# Reading substitutions in a nanobody designed against Avd

The target is the diversity-generating retroelement protein Avd from a Candidatus Brocadiia bacterium.

Target sequence: MSEDLPVLNAWSDFLDWFFDTLDRFPKKVRFTLTTRLLNLSLDVLEDLIDAKYTSKQEKVLLLNAANRKIEKLRVLSRLCLKKQIFQPRDYERMAKELQFAGAQVGGWLKEAKQKI

Starting nanobody, numbered sequentially rather than by an antibody scheme: QVQLQESGGGLVQAGGSLRLSCAASGGTISKYNMGWFRQAPGKEREFVAASGGSSGFTYYADSVRGRFTISRDNAKNTVYLEMNSLKPEDTAVYYCAAAPPGFLLSLLSGDPDFWGQGTQVTVSS

Co-folded model of the target and the binder:
Amino acid sequence: MSEDLPVLNAWSDFLDWFFDTLDRFPKKVRFTLTTRLLNLSLDVLEDLIDAKYTSKQEKVLLLNAANRKIEKLRVLSRLCLKKQIFQPRDYERMAKELQFAGAQVGGWLKEAKQKI
Amino acid sequence: QVQLQESGGGLVQAGGSLRLSCAASGGTISKYNMGWFRQAPGKEREFVAASGGSSGFTYYADSVRGRFTISRDNAKNTVYLEMNSLKPEDTAVYYCAAAPPGFLLSLLSGDPDFWGQGTQVTVSS
Repeated sequence: MSEDLPVLNAWSDFLDWFFDTLDRFPKKVRFTLTTRLLNLSLDVLEDLIDAKYTSKQEKVLLLNAANRKIEKLRVLSRLCLKKQIFQPRDYERMAKELQFAGAQVGGWLKEAKQKI
Repeated sequence: QVQLQESGGGLVQAGGSLRLSCAASGGTISKYNMGWFRQAPGKEREFVAASGGSSGFTYYADSVRGRFTISRDNAKNTVYLEMNSLKPEDTAVYYCAAAPPGFLLSLLSGDPDFWGQGTQVTVSS
């Protein structure tokens, strides 16, 4: 059952929406904020993929890294809202999805820390 | 925007089968993340099954895995829940739910964008 990871499929689904949304960001932030958000979101995907195929010890390190990157996405997205780069409705939907993603990674992390 | 209408509920004996339908209007659901939830009296609404629109993967609660099947007919803009080997504990109001592309976790976490009105399933012993 740990091999069946809805969070990985869900993150891929989220990225489709997120990339379209980032394409609509103002060009003046393209090489700064947009690039940072894109890279963080891809790094989360890579961490989740790697965590699927690694030992429990490495899995814990990767999931902690993914969790921190999700939190960075939350904080940076709030900045995007404050600077009116995000539409409020898009921010609300994204913030909720990020919260659920963090919860799923956190649950996986808790499982990975426990001994059999 | 998207409106969901369930049908196919009813009374069935334990061990029996039912197929629930969820017809969508006001938008095409072929790319949407679609799911089924249920709520028994006095209990919280719980996840039953989901179908990812883009991923093609299906997800089932452990209590129904192997007995229930979620499927789609995109030509009819409809999602189904095939329920076999029904047990009295499956008695509940069943709700269809939808989240747009990008928000599969919102659906799986029980916070989708759209809900149907529900259809009663009663399984007698």

All structures, and all judgments of whether a substitution strengthens, weakens or maintains binding, come from computation rather than measurement.

## 1. F103H+L105M

Both positions lie in the binder's CDR3. F103 rests against target W17, R93 and E97, while L105 contacts target A10, F100, A101 and Q104 and makes a backbone hydrogen bond to E97.

The mutant is far inferior by the score to its parent, the starting design. M105 reaches target V7 and W11 but loses the bond to E97. H103 hydrogen-bonds to target R93 but leaves W17 and E97, and binder Y59 loses its bond to target N9. The lost aromatic packing may matter, though either substitution could be responsible.

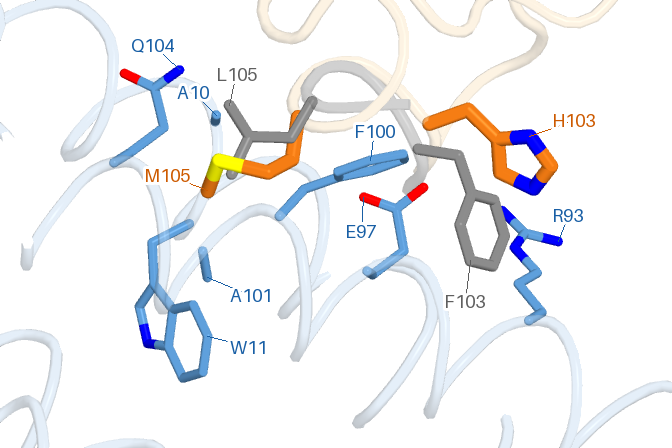
F103H+L105M near target W11, R93, E97 and F100, with old side chains gray, new ones orange and target residues blue. Throughout, dashed lines are the polar contacts of just the one model drawn; the text goes by what most predictions agree on, which may be fewer bonds.

## 2. F103Y+L105V

Here the ring beside target W17 acquires a hydroxyl, and the leucine against target F100 is shortened.

Predicted binding is greatly reduced, and no reliable pose emerges. The hydroxyl may be hard to accommodate, or valine may leave a gap.

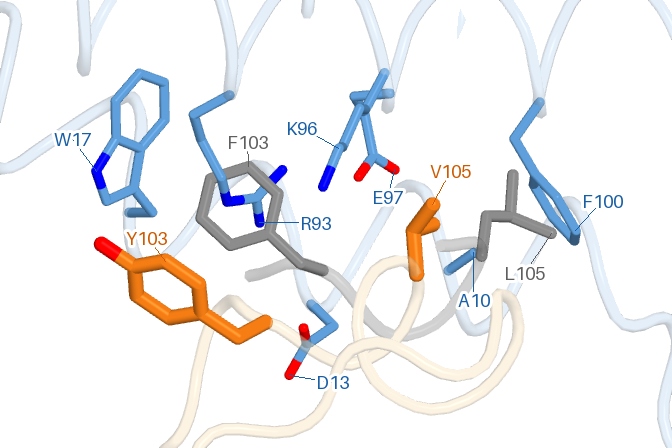
F103Y+L105V with target A10, W17, R93, E97 and F100.

## 3. P100E

Binder P100, in CDR3, lies against target R93.

The substitution brings a predicted gain, and this mutant becomes the parent. E100 keeps that packing and forms salt bridges with target R89 and R93. Placing a carboxylate beside two positive side chains is the likely benefit.

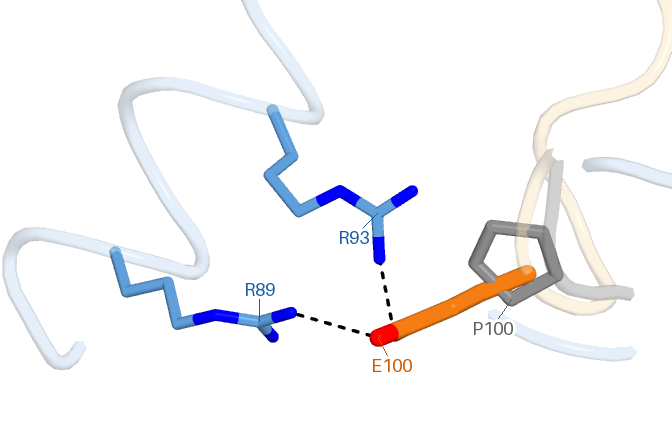
P100E beside target R89 and R93.

## 4. L108N

In the binder's CDR3, L108 only grazes target P6.

The predicted loss is large, with no dependable model of the complex. So light a contact does not explain this. Leucine may support the loop's shape in a way that polar asparagine cannot.

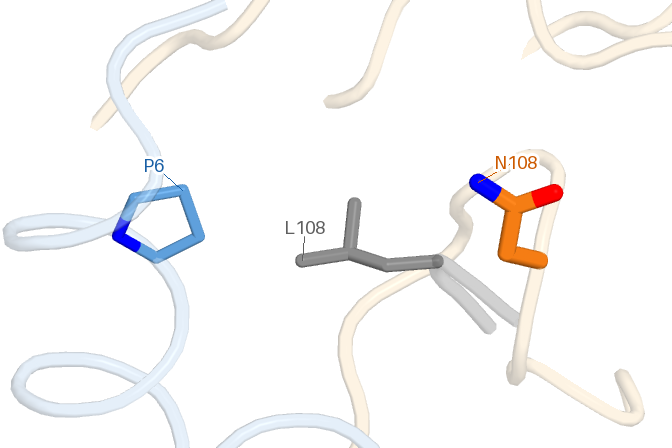
L108N near target P6, overlaid on the parent's pose.

## 5. S106G+P112K

Binder S106 hydrogen-bonds to target E97 through both backbone and side chain, and touches F100. P112, also in CDR3, has no consistent target contact.

By the score this mutant is far inferior, and its placement is uncertain. Glycine removes a bonding hydroxyl, and both substitutions could loosen the loop.

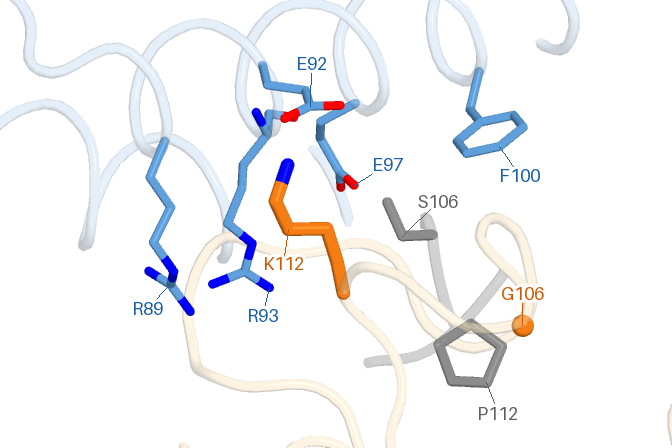
S106G+P112K on the parent's pose, near target R93, E97 and F100.

## 6. N33K+L105W

N33, in the binder's CDR1, hydrogen-bonds to target D13. L105 sits among target A10, F100, A101 and Q104.

A large predicted loss follows, without a trustworthy pose. Lysine could in principle pair with D13, but it may be too long here, or tryptophan too bulky for its site.

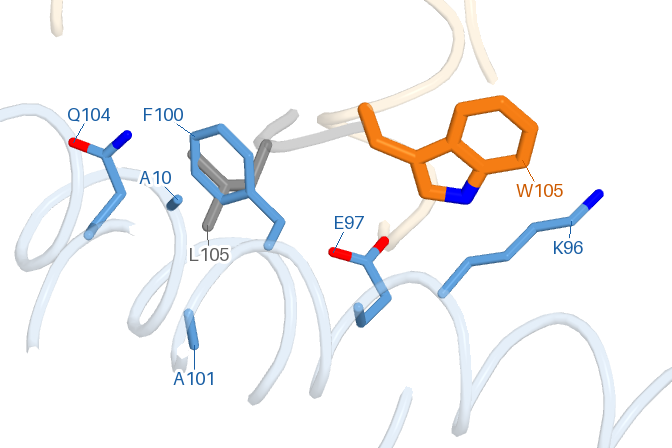
L105W with target A10, E97, F100, A101 and Q104.

## 7. L104I+L105H

Binder L104 touches target A10 and bonds to D13 through its backbone. Its neighbor L105 occupies the largely nonpolar patch around target F100.

Predicted binding is sharply reduced, and the binder finds no convincing position. Isoleucine's branch near the backbone could disturb the bond to D13, while histidine may be too polar for the patch.

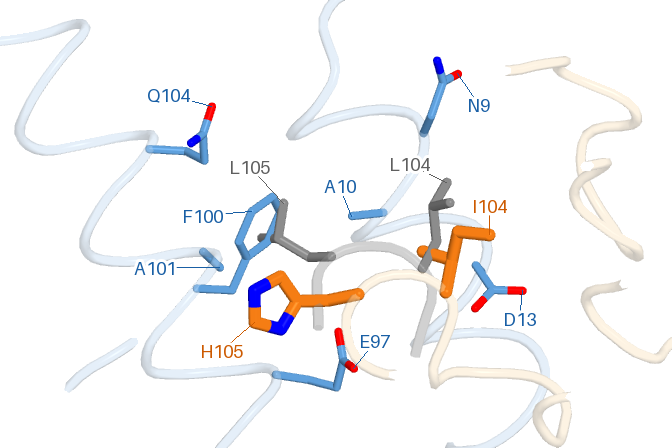
L104I+L105H with target A10, D13, E97 and F100.

## 8. S55G+L105F

S55, in the binder's CDR2, makes no lasting target contact. L105 still lies against target A10, F100, A101 and Q104.

This mutant is superior by the score and is carried forward as the parent. F105 retains leucine's contacts, including the backbone bond to target E97, and adds packing on V7, W11 and E97. Binder E100 stops packing against target R93 but keeps that salt bridge. Since G55 also stays clear of the target, a phenyl ring filling the space between helices is the likelier explanation, though it is not tested alone.

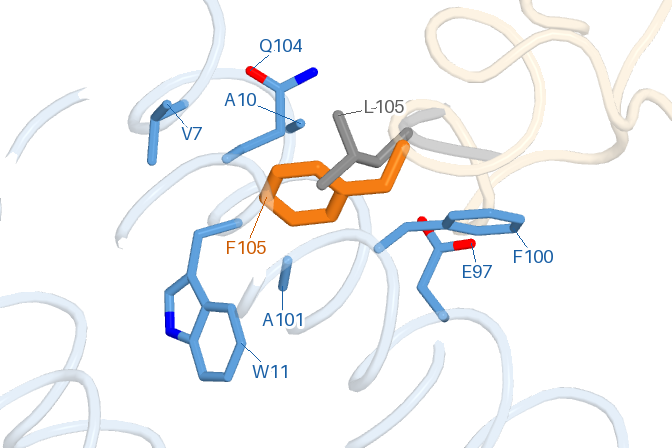
L105F among target V7, A10, W11, E97, F100, A101 and Q104.

## 9. P101V+L108F

Both CDR3 residues make only glancing contacts, P101 with target D13 and W17, and L108 with target P6 and Q104.

The result is a large predicted loss, and the pose is unresolved. The old contacts offer little explanation. Proline may help hold the loop in shape, but this pair alone cannot identify the cause.

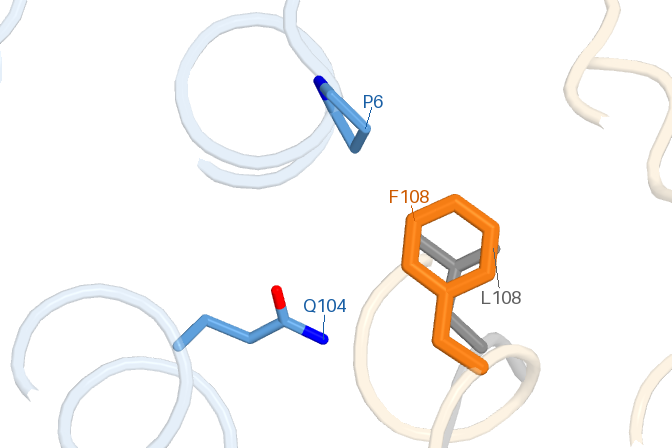
L108F near target P6 and Q104, superimposed on the parent's pose.

## 10. S109N

Binder S109, in CDR3, leans on target F100.

Predicted binding is essentially unchanged, and the parent keeps its serine. N109 makes the same contact, which suggests that either small polar side chain serves here.

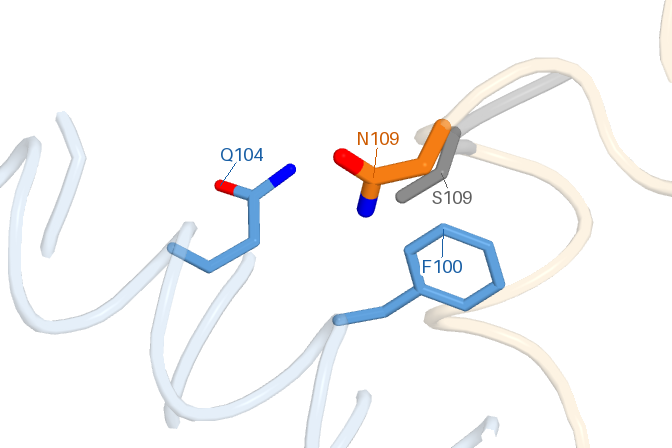
S109N beside target F100 and Q104.

## 11. F103V

Binder F103 spans target W17, R93 and E97, with its backbone bonded to D13.

Valine is far inferior by the score and yields no credible pose. This single substitution shows that position 103 matters in its own right. Being hydrophobic is apparently not enough, perhaps because valine lacks the ring's reach and flat surface.

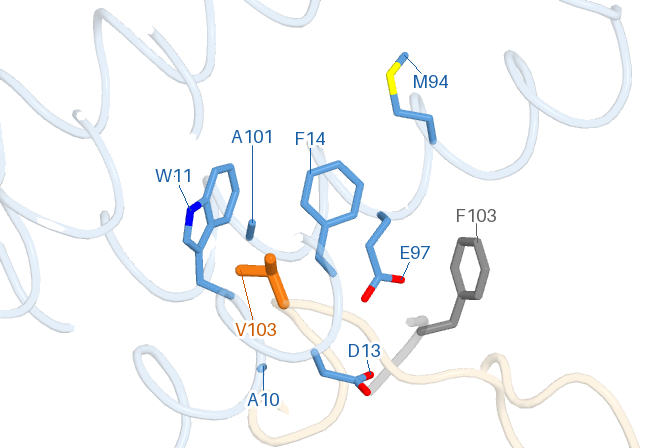
F103V on the parent's pose, with target D13, F14, M94 and E97.

## 12. E100W+L104N

Binder E100 forms a salt bridge with target R93. L104 touches target A10 and D13, and its backbone bonds to D13 and E97.

Predicted binding is heavily reduced, with no settled complex. Tryptophan gives up the charge pair and asparagine gives up nonpolar surface, and either could account for the loss.

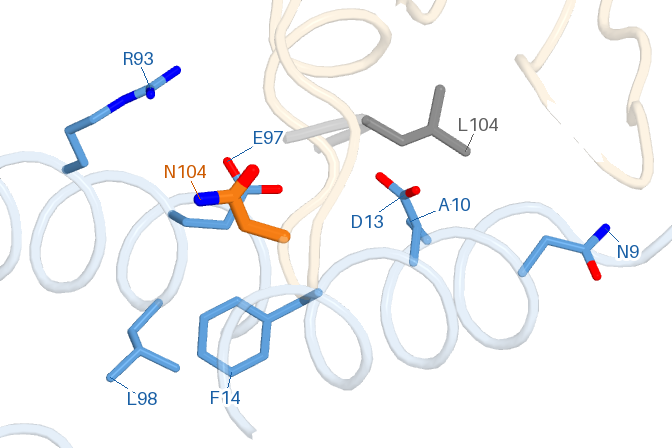
L104N laid onto the parent's pose, near target A10, D13 and E97.

## 13. N33H+L108F

Binder N33 hydrogen-bonds to target D13, and L108 just brushes target P6 and Q104.

Predicted binding is improved, making this mutant the new parent. H33 preserves the hydrogen bond and also packs against D13, while F108 settles on target P6, A10 and Q104. Both rings add contact, so both may contribute. L108F also appears in mutant 9, which makes P101V the more likely cause of that loss.

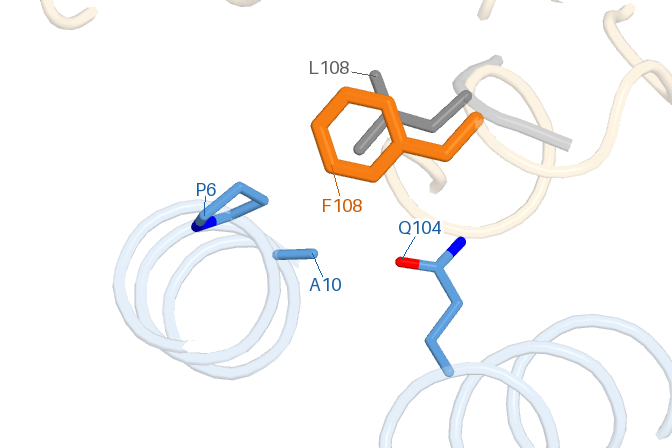
L108F with target P6, A10 and Q104.

## 14. F108L+S109F

This pair moves the phenyl ring one position along CDR3. In the parent, F108 covers target P6, A10 and Q104, and S109 touches F100.

The mutant is inferior by the score. F109 meets target F100, A103 and Q104, and binder L104 picks up target N9, but L108 barely reaches P6. The ring seems more useful at 108, although the loss could also reflect a poor fit at 109.

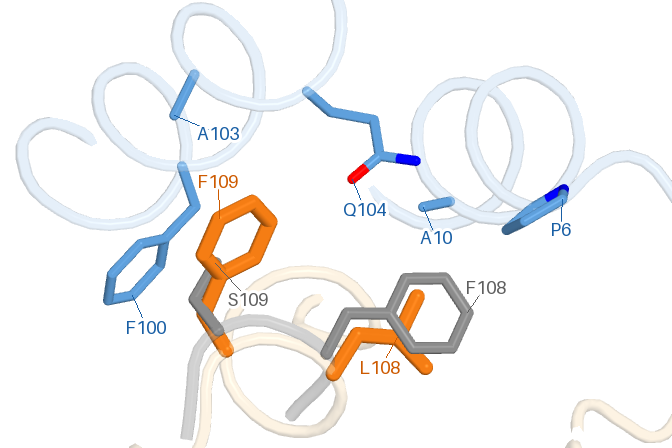
F108L+S109F with target P6, A10, F100, A103 and Q104.

## 15. G102R+F103I

Binder G102 and F103 both make backbone hydrogen bonds to target D13, and the F103 ring lies on W17, R93 and E97.

The predicted loss is severe, and no pose can be trusted. Isoleucine may share valine's shortcomings at 103, and arginine may crowd a turn that suits glycine.

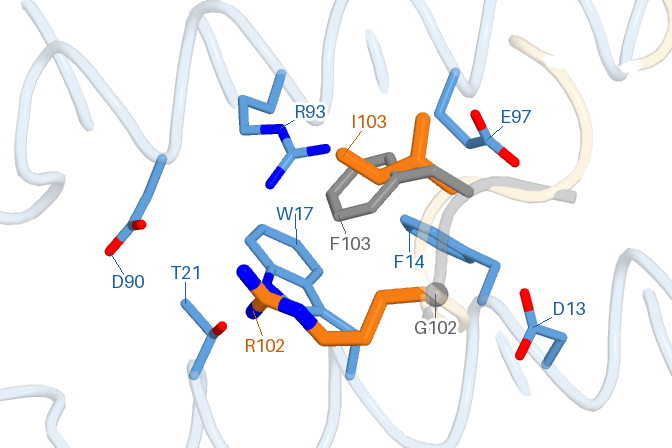
G102R+F103I overlaid on the parent's pose, near target D13, W17, R93 and E97.

## 16. H33T+S106G

Binder H33 bonds to and packs against target D13. S106 bonds to target E97 and touches F100.

Predicted binding is much reduced, and the arrangement of the complex is uncertain. Threonine may be too short to reach D13. Both mutants containing S106G fare badly, which suggests a role for the serine without isolating it.

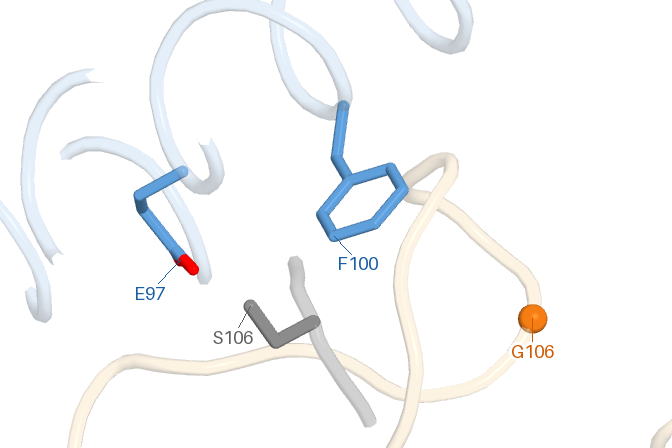
S106G on the parent's pose, beside target E97 and F100.

## 17. F103T

A small polar side chain replaces the binder's ring against target W17, R93 and E97.

This brings a large predicted loss. The pose shifts, and T103 holds no stable target contact. Binder E100 loses its salt bridge to target R93, while L104 loses its backbone bond to target E97 and F105 its packing there. F103 therefore seems to position the surrounding loop as well as make its own contacts.

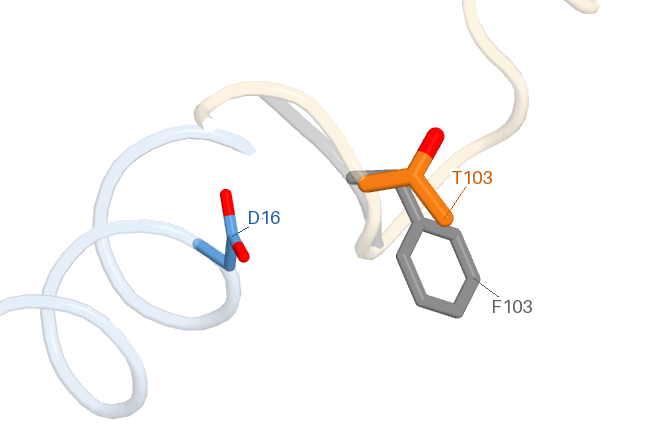
F103T near target D16, with the old binder laid onto the new pose.

## 18. E100P+F105L

Two binder positions return to their starting residues. E100 pairs with target R93, and F105 fills the site bounded by target V7, A10, W11 and F100.

By the score, the mutant is far inferior. P100 has no persistent contact, and L105 no longer reaches target V7, W11 or Q104. Binder L104 gains target N9, but the backbone bonds from positions 104 to 106 to target E97 disappear, as does F108's contact with Q104. The two reversions together appear to unseat the loop.

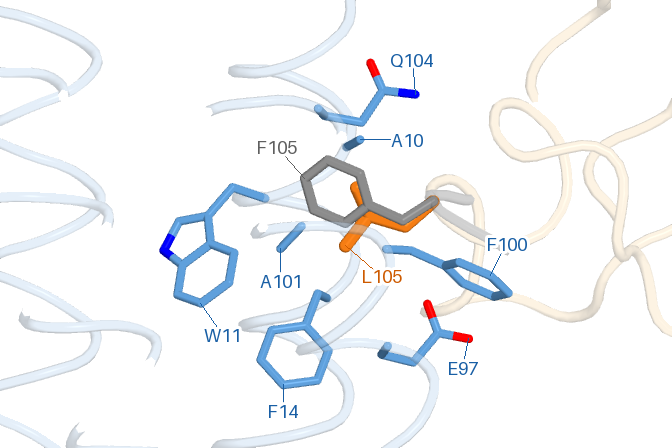
F105L among target A10, W11, E97, F100, A101 and Q104.

## What the predictions favor against Avd

The best design is mutant 13, which carries N33H+S55G+P100E+L105F+L108F. It is far superior to the start by the score, and its interface is modelled with confidence.

Final sequence: QVQLQESGGGLVQAGGSLRLSCAASGGTISKYHMGWFRQAPGKEREFVAASGGSGGFTYYADSVRGRFTISRDNAKNTVYLEMNSLKPEDTAVYYCAAAEPGFLFSLFSGDPDFWGQGTQVTVSS

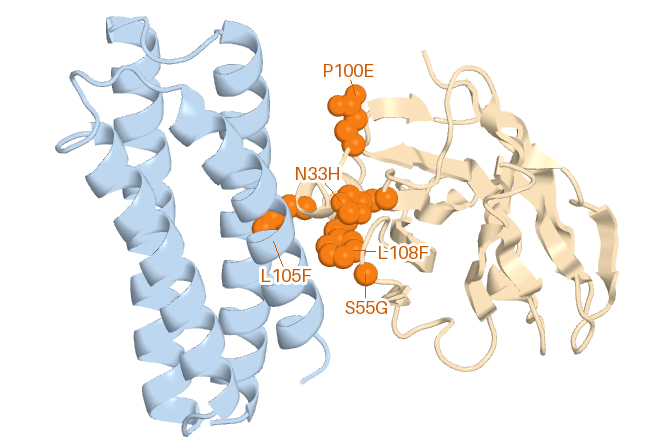
The final complex, with the target pale blue, the binder pale orange and the side chains that differ from the start shown as orange spheres.

The predictions favor a CDR3 that lays three phenylalanines on the target's helices. Binder F103 covers target W17, R93 and E97, F105 reaches V7 and W11 beside F100, and F108 rests on P6, A10 and Q104. The evidence is firmest at 103, where every mutant with a replacement does much worse.

Polar contacts surround these rings. Target D13 takes hydrogen bonds from binder H33 and the backbone of residues 102 to 104, and target E97 from the backbone of 104 to 106 and the S106 hydroxyl. Acidic side chains suit the basic edge, with binder E100 and D113 pairing with target R93, and D111 with K96. From CDR2, F57 and Y59 meet target N9, and Y59 also meets P6. Binder position 109 accepts serine or asparagine.

The clearest things to avoid are small side chains at binder position 103 and asparagine at 108. On weaker evidence from paired substitutions, the predictions also favor keeping P101, G102, L104 and S106, and avoiding methionine, valine, histidine or tryptophan at 105.